The target was a UAS domain-containing protein from Mesangiospermae.

Target sequence: MGHLTRAKLEASSLDKWLLINLQSTEEFSSHMLNRDTWANEAVAQTIRSNFIFWQVYQDTGEGRKVCTYYHLVSVPAILLIDPITGQKMRGWSGMVYPDSLLEDLMPYLEKGPKEHHAAQPQKRPRKVDQETSMVRQ

Starting nanobody, numbered sequentially along the chain: QVQLVESGGGLVQPGGSLRLSCAASGSISSLNTVGWYRQAPGEQRESVASMFRAGLIIYADSVKGRFTISRDNAKNTVALQMNSLKPEDTAVYYCHAMRRVGGSEDRYWGQGTQVTVSS

This is the structural model for those sequences.
Amino acid sequence: MGHLTRAKLEASSLDKWLLINLQSTEEFSSHMLNRDTWANEAVAQTIRSNFIFWQVYQDTGEGRKVCTYYHLVSVPAILLIDPITGQKMRGWSGMVYPDSLLEDLMPYLEKGPKEHHAAQPQKRPRKVDQETSMVRQ
Amino acid sequence: QVQLVESGGGLVQPGGSLRLSCAASGSISSLNTVGWYRQAPGEQRESVASMFRAGLIIYADSVKGRFTISRDNAKNTVALQMNSLKPEDTAVYYCHAMRRVGGSEDRYWGQGTQVTVSS
């Protein structure tokens, strides 16, 4: 069982969104995220309590699969994933400050993946990878 | 631009209490987040308490149950009530705010106020 598959299964079983931290040891922005954002106590507490968090490096087999699947062009990247469908709900590139990240995560603290799906209006299905078609949102 | 000025720091015995206040020059009701950070000598600055526009409040585990953040929009202040103080709470405490307007984010820091808890 791959690490991403295990993370999705855990997130789905616990009804939590999956938060992926895709990093590089060579990028200054990855270091800034570790020092300033991931180490921030409010962020750490929020993530620990409400998400399944998975960190992966881009130069590993699992990291390259994530980059390919979600069409990522730069690291560091943070991905919020629906563990049921694999859809990227939101992404962040580069440095994201603690307060900004927490502000952006608020809607996902209010509803888990199951409640999100139950509230969806009946619409024709969207492609999992059409995040650019959603930019208008 | 928003300017933040802290007050209320000082020397206190363990088990004592202090109330920090942060006065803002602009309306704090327009701010997305307000909060308090602290930094002890030789350490990284750490979040203590944060209040978000939607009313969510997040405390560091080390201060939960002892510290309470509040704001008074009419007085344009943010306060941190600190009870049951411990020597490890000794630090410079900074007021912090973030405002998000039209996709832009501005961040503001106060100059800090010293809190010393010493037996």

All structures and binding outcomes described here were computed rather than measured.

The first mutant had isoleucine in place of Met98, in the nanobody's CDR3, and ranked worse than the starting design. The methionine had packed against target Asp99, whereas the mutant could not be placed reliably. A stiff, β-branched side chain may have fitted that spot less well.

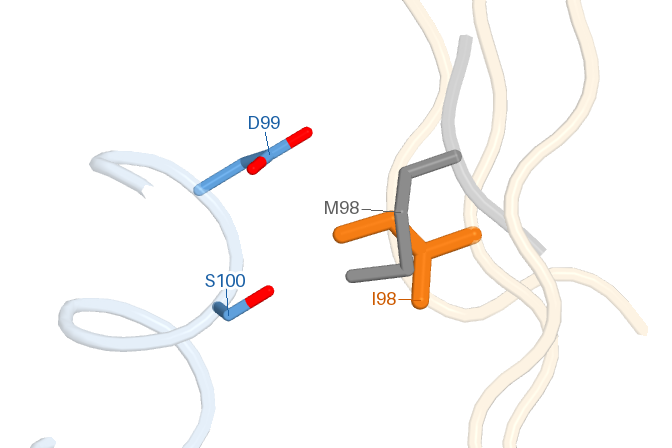
Isoleucine in place of Met98 near target Asp99 and Ser100, with the old side chain gray, the new one orange and target residues blue. The close-ups each come from a single predicted structure, whose polar contacts are dashed; the description keeps to bonds found in a majority of the models.

Tyrosine in place of Arg107, also in CDR3, left computed binding about unchanged and was not kept. The arginine had lain against target Tyr97, formed a salt bridge with Asp99 and hydrogen-bonded to Ser100. Tyrosine retained only the Tyr97 contact, so aromatic packing perhaps made up for the lost polar bonds.

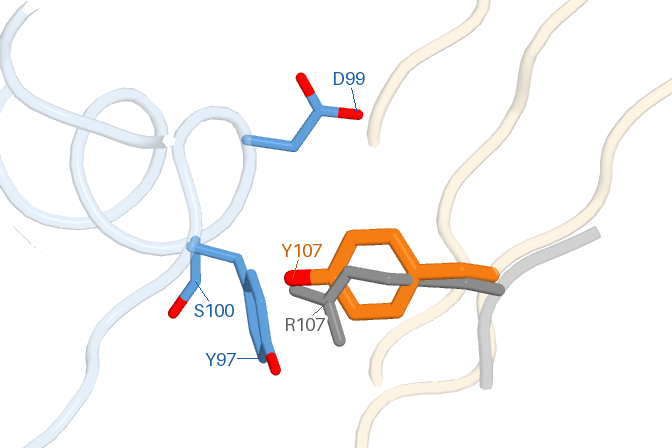
Tyrosine in place of Arg107, with target Tyr97, Asp99 and Ser100.

With phenylalanine in place of Leu56 in CDR2 and glutamate in place of Arg107, computed binding went down sharply. Leu56 had rested on target Met106, and the mutant had no dependable pose. Glutamate could have repelled target Asp99, but the bulkier phenylalanine may also have contributed.

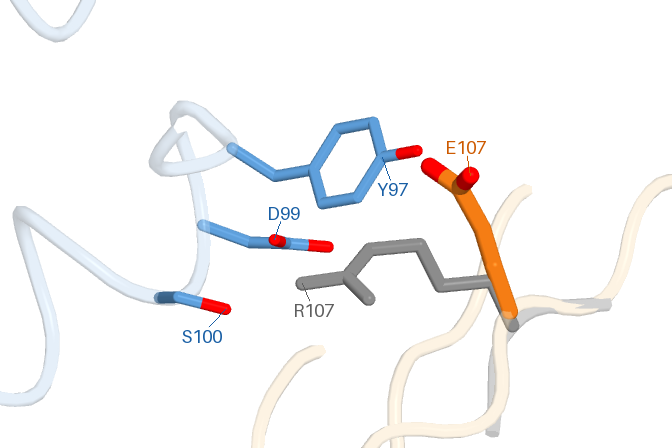
Glutamate in place of Arg107, laid onto the earlier design's pose beside target Tyr97, Asp99 and Ser100.

Histidine in place of Tyr59 in CDR2, together with tryptophan in place of Arg107, ranked far worse, with an uncertain binding mode. Tyr59 had bonded to target Gln45 through its backbone, which histidine could in principle also do. Suspicion therefore leaned toward the tryptophan, though this pair could not settle it.

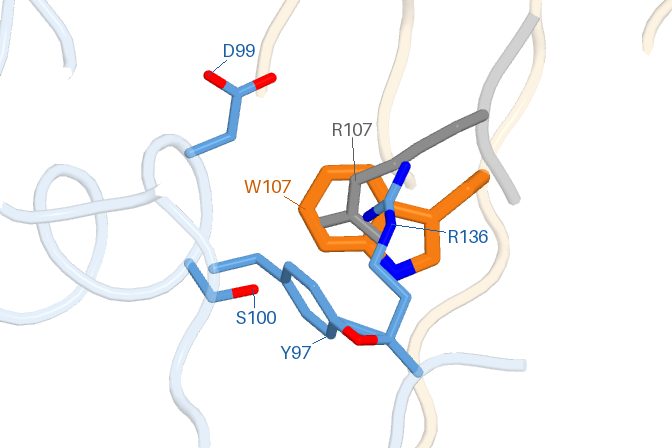
Tryptophan in place of Arg107, with target Tyr97, Asp99, Ser100 and Arg136.

Histidine in place of Arg100 in CDR3 was predicted to impair binding severely. The arginine had hydrogen-bonded to the backbone of target Ser100, packed along Glu103 and paired with Asp104. No convincing complex emerged, probably because a short, mostly neutral histidine could not supply the same reach and charge.

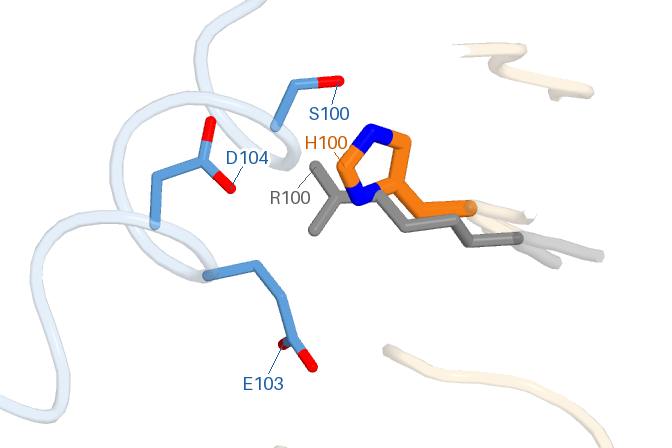
Histidine in place of Arg100, laid onto the earlier design's pose beside target Ser100, Glu103 and Asp104.

The next mutant combined glutamine in place of Glu105, in CDR3, with tyrosine in place of Arg107, and it ranked worse. Both original residues had hydrogen-bonded to target Ser100, and without them the pose was uncertain. Since the tyrosine alone had been tolerated, the loss suggested that the carboxylate at 105 mattered, at least once the arginine was gone.

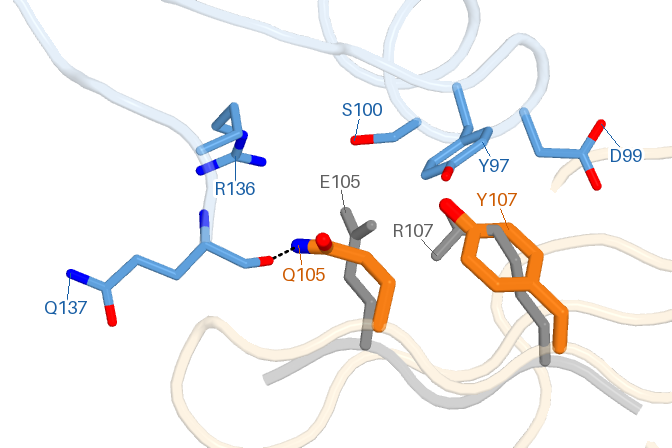
Tyrosine in place of Arg107 and glutamine in place of Glu105, with target Tyr97, Asp99, Ser100, Arg136 and Gln137.

For tryptophan in place of Arg107 on its own, computed binding dropped steeply, and no trustworthy pose was found. This mutation was thus enough to account for the earlier result with histidine at 59. Tyrosine had managed without the salt bridge to target Asp99, so the larger indole's shape was a likelier problem than lost charge alone.

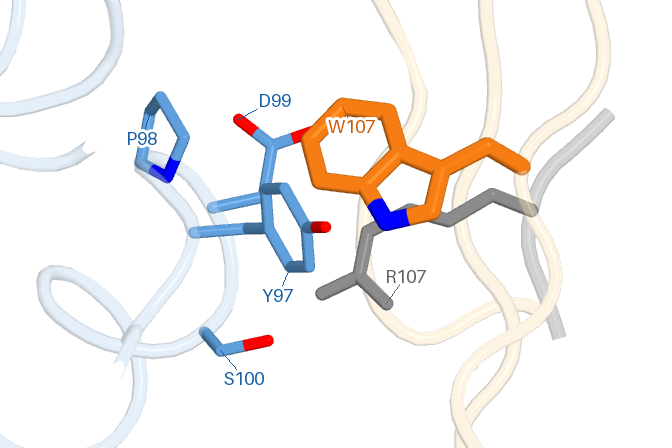
Tryptophan in place of Arg107, with target Tyr97, Pro98, Asp99 and Ser100.

Proline in place of Thr33 in CDR1, paired with asparagine in place of Arg107, ranked far worse and left the complex poorly defined. Both original residues had contacted target Asp99. Proline might have distorted the loop, and asparagine might have been too short to reach the target, but the two effects could not be separated.

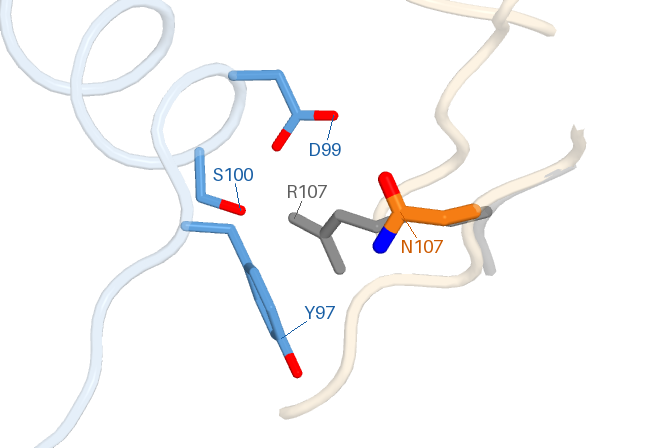
Asparagine in place of Arg107, laid onto the earlier design's pose beside target Tyr97, Asp99 and Ser100.

Leucine in place of Arg107 was predicted to impair binding, and its placement was unreliable. It offered neither arginine's polar bonds to target Asp99 and Ser100 nor a flat face for Tyr97, which suggested that hydrophobicity alone was insufficient.

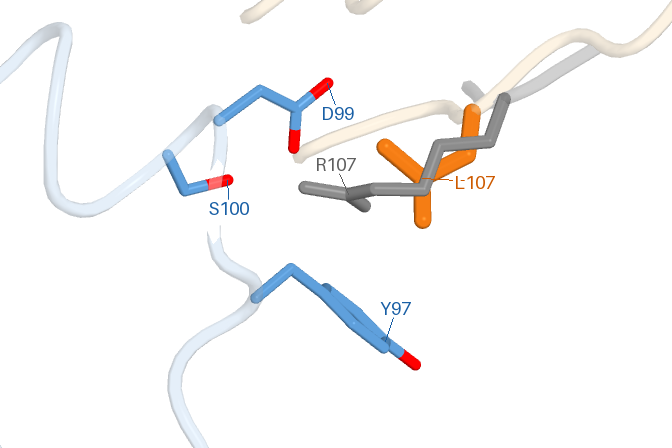
Leucine in place of Arg107, with target Tyr97, Asp99 and Ser100.

In CDR2, leucine in place of Phe52 and isoleucine in place of Leu56 sent computed binding down. Residue 52 still touched target Leu102 and Met106, and residue 56 still touched Met106, while a hydrogen bond to target Asp99 passed from the nanobody's His96 to its Thr33. These similar contacts did not explain the loss. The starting sequence remained the working design.

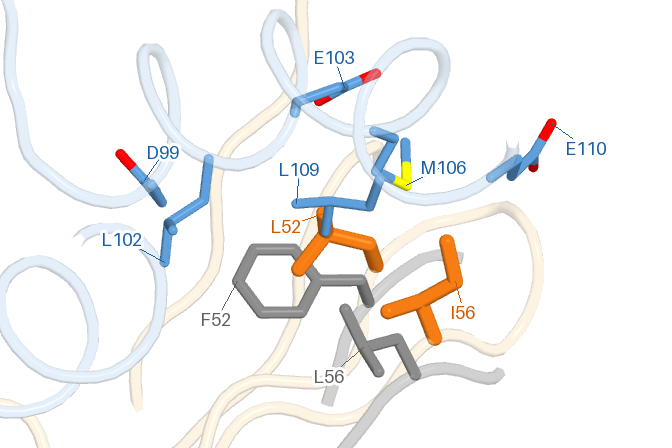
Leucine in place of Phe52 and isoleucine in place of Leu56, with target residues including Asp99, Leu102, Glu103 and Met106.

Aspartate in place of Glu105 ranked better and was carried into the working design. Both acids hydrogen-bonded to target Ser100, so no new contact accounted for the gain. The shorter side chain may have made the same bond with less flexibility to give up.

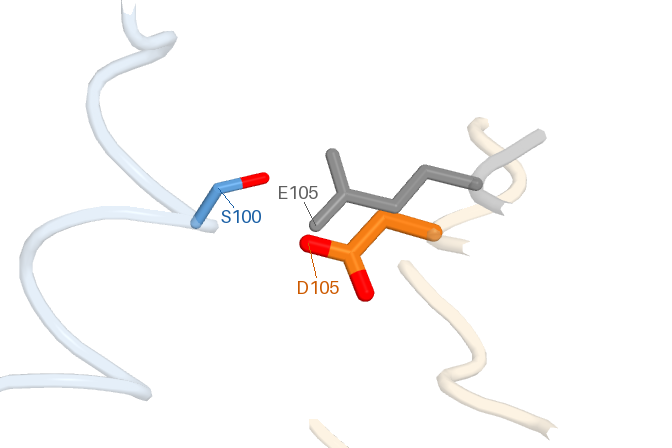
Aspartate in place of Glu105, with target Ser100.

On that background came isoleucine in place of Phe52 and phenylalanine in place of Met98. Computed binding went up, and both joined the working design. Met98 had by then been touching target Asp99 and Glu103, and the ring kept both contacts while adding Ser100. Ile52 held on to target Met106 but lost Leu102, and the neighbouring nanobody Arg53 gained packing against Met106. Broader coverage of the helical surface was a plausible cause, although neither mutation could be credited separately.

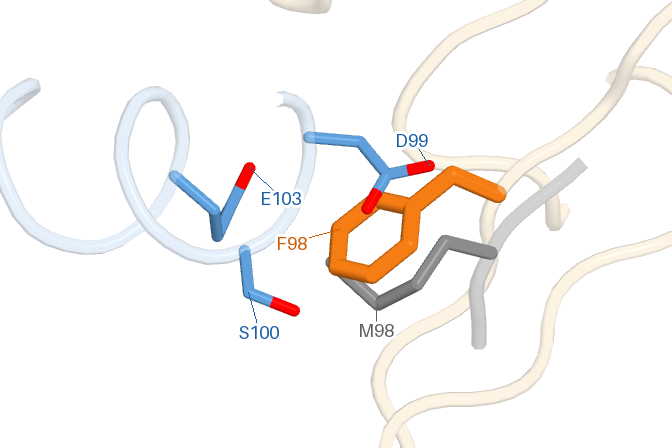
Phenylalanine in place of Met98, with target Asp99, Ser100 and Glu103.

A mutant with aspartate in place of Ser30 in CDR1 and leucine in place of Ile58 in CDR2 ranked worse than the new working design. Position 30 made no lasting contact with either side chain. Ile58 had packed against target Ala42 and Gln45, whereas leucine reached only Ala42. That pointed toward position 58, without excluding an effect of the added negative charge.

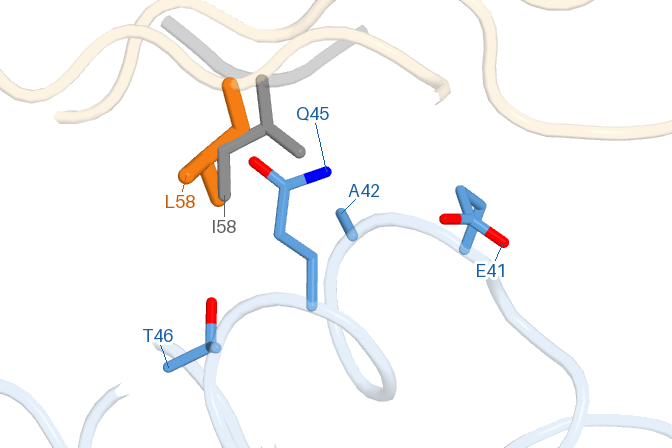
Leucine in place of Ile58, with target Glu41, Ala42, Gln45 and Thr46.

Computed binding held roughly level with serine in place of Arg53 in CDR2, and the arginine was retained. It had packed against target Glu103 and Met106 and formed a salt bridge with Glu103. Serine made just a hydrogen bond to Glu103, so the salt bridge appeared dispensable.

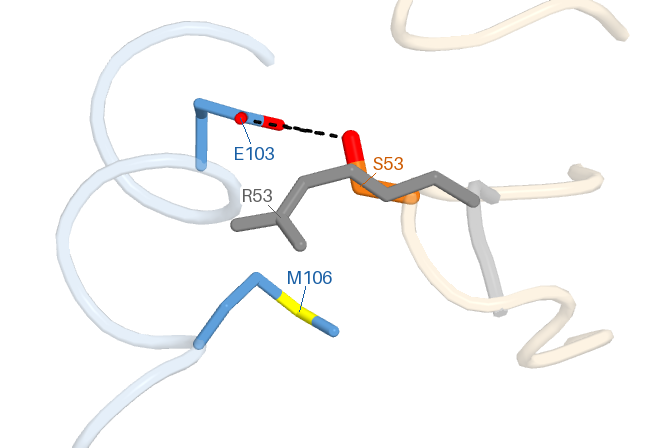
Serine in place of Arg53, with target Glu103 and Met106.

Valine in place of Ile58 and valine in place of Asp105 were together predicted to impair binding greatly, with no well-determined pose. One mutation shortened the side chain lying against target Ala42 and Gln45, and the other removed the group that bonded to target Ser100. Either or both could have been responsible.

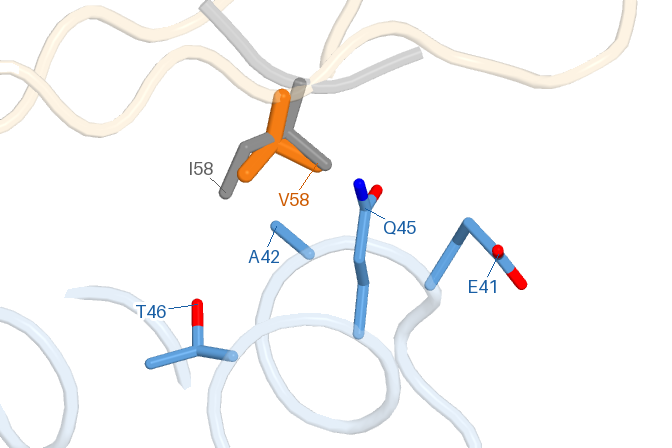
Valine in place of Ile58, with target Glu41, Ala42, Gln45 and Thr46.

With glutamine in place of Arg53 and leucine in place of Phe98, the mutant ranked worse and was set aside. Gln53 only grazed target Glu103 and lost Met106, while Leu98 kept target Asp99 and Glu103 but lost Ser100. The nanobody's Asn32 gave up its hydrogen bond to Glu103, and its Arg100 stopped packing there. In exchange, its Thr33 bonded to Glu103 and its Ile52 reached target Leu102. Serine's tolerance at 53 hinted that the missing ring mattered more, but glutamine was never tried alone.

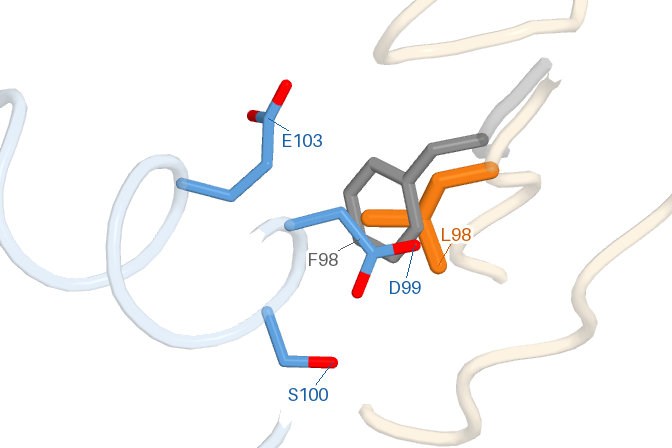
Leucine in place of Phe98, with target Asp99, Ser100 and Glu103.

The best design therefore carried isoleucine in place of Phe52, phenylalanine in place of Met98 and aspartate in place of Glu105. It ranked far better than the start, with a confidently predicted interface.

Final sequence: QVQLVESGGGLVQPGGSLRLSCAASGSISSLNTVGWYRQAPGEQRESVASMIRAGLIIYADSVKGRFTISRDNAKNTVALQMNSLKPEDTAVYYCHAFRRVGGSDDRYWGQGTQVTVSS

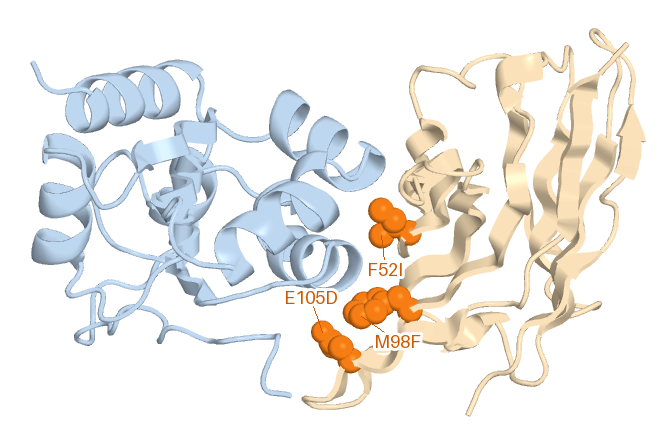
The whole final complex, with the target pale blue, the nanobody pale orange and the side chains that differ from the start as orange spheres.

Overall, the predictions favored a CDR3 closely matched to the target's acidic stretch from Asp99 to Asp104. On the nanobody, that meant arginine at 100 to pair with target Asp104, a short acid at 105 to bond to target Ser100, and phenylalanine at 98, alongside isoleucine at 52, covering the helical surface. Position 107 suited arginine, or tyrosine while Glu105 was present, against target Tyr97. In CDR2, hydrophobic packing on target Met106 and isoleucine at 58 against target Ala42 and Gln45 were favored, while position 53 accepted arginine or serine.

The single mutations to avoid were histidine at 100, isoleucine at 98, and tryptophan or leucine at 107. Removing the acid at 105 or replacing Ile58 also fared poorly, though only combinations were tried. The nanobody's Asn32, Tyr37, His96 and Lys64 supplied hydrogen bonds to target Glu103, Asn40, Asp99 and Gln45, respectively, but were never varied, nor was its Asp61, which remained close to the like-charged target Glu41.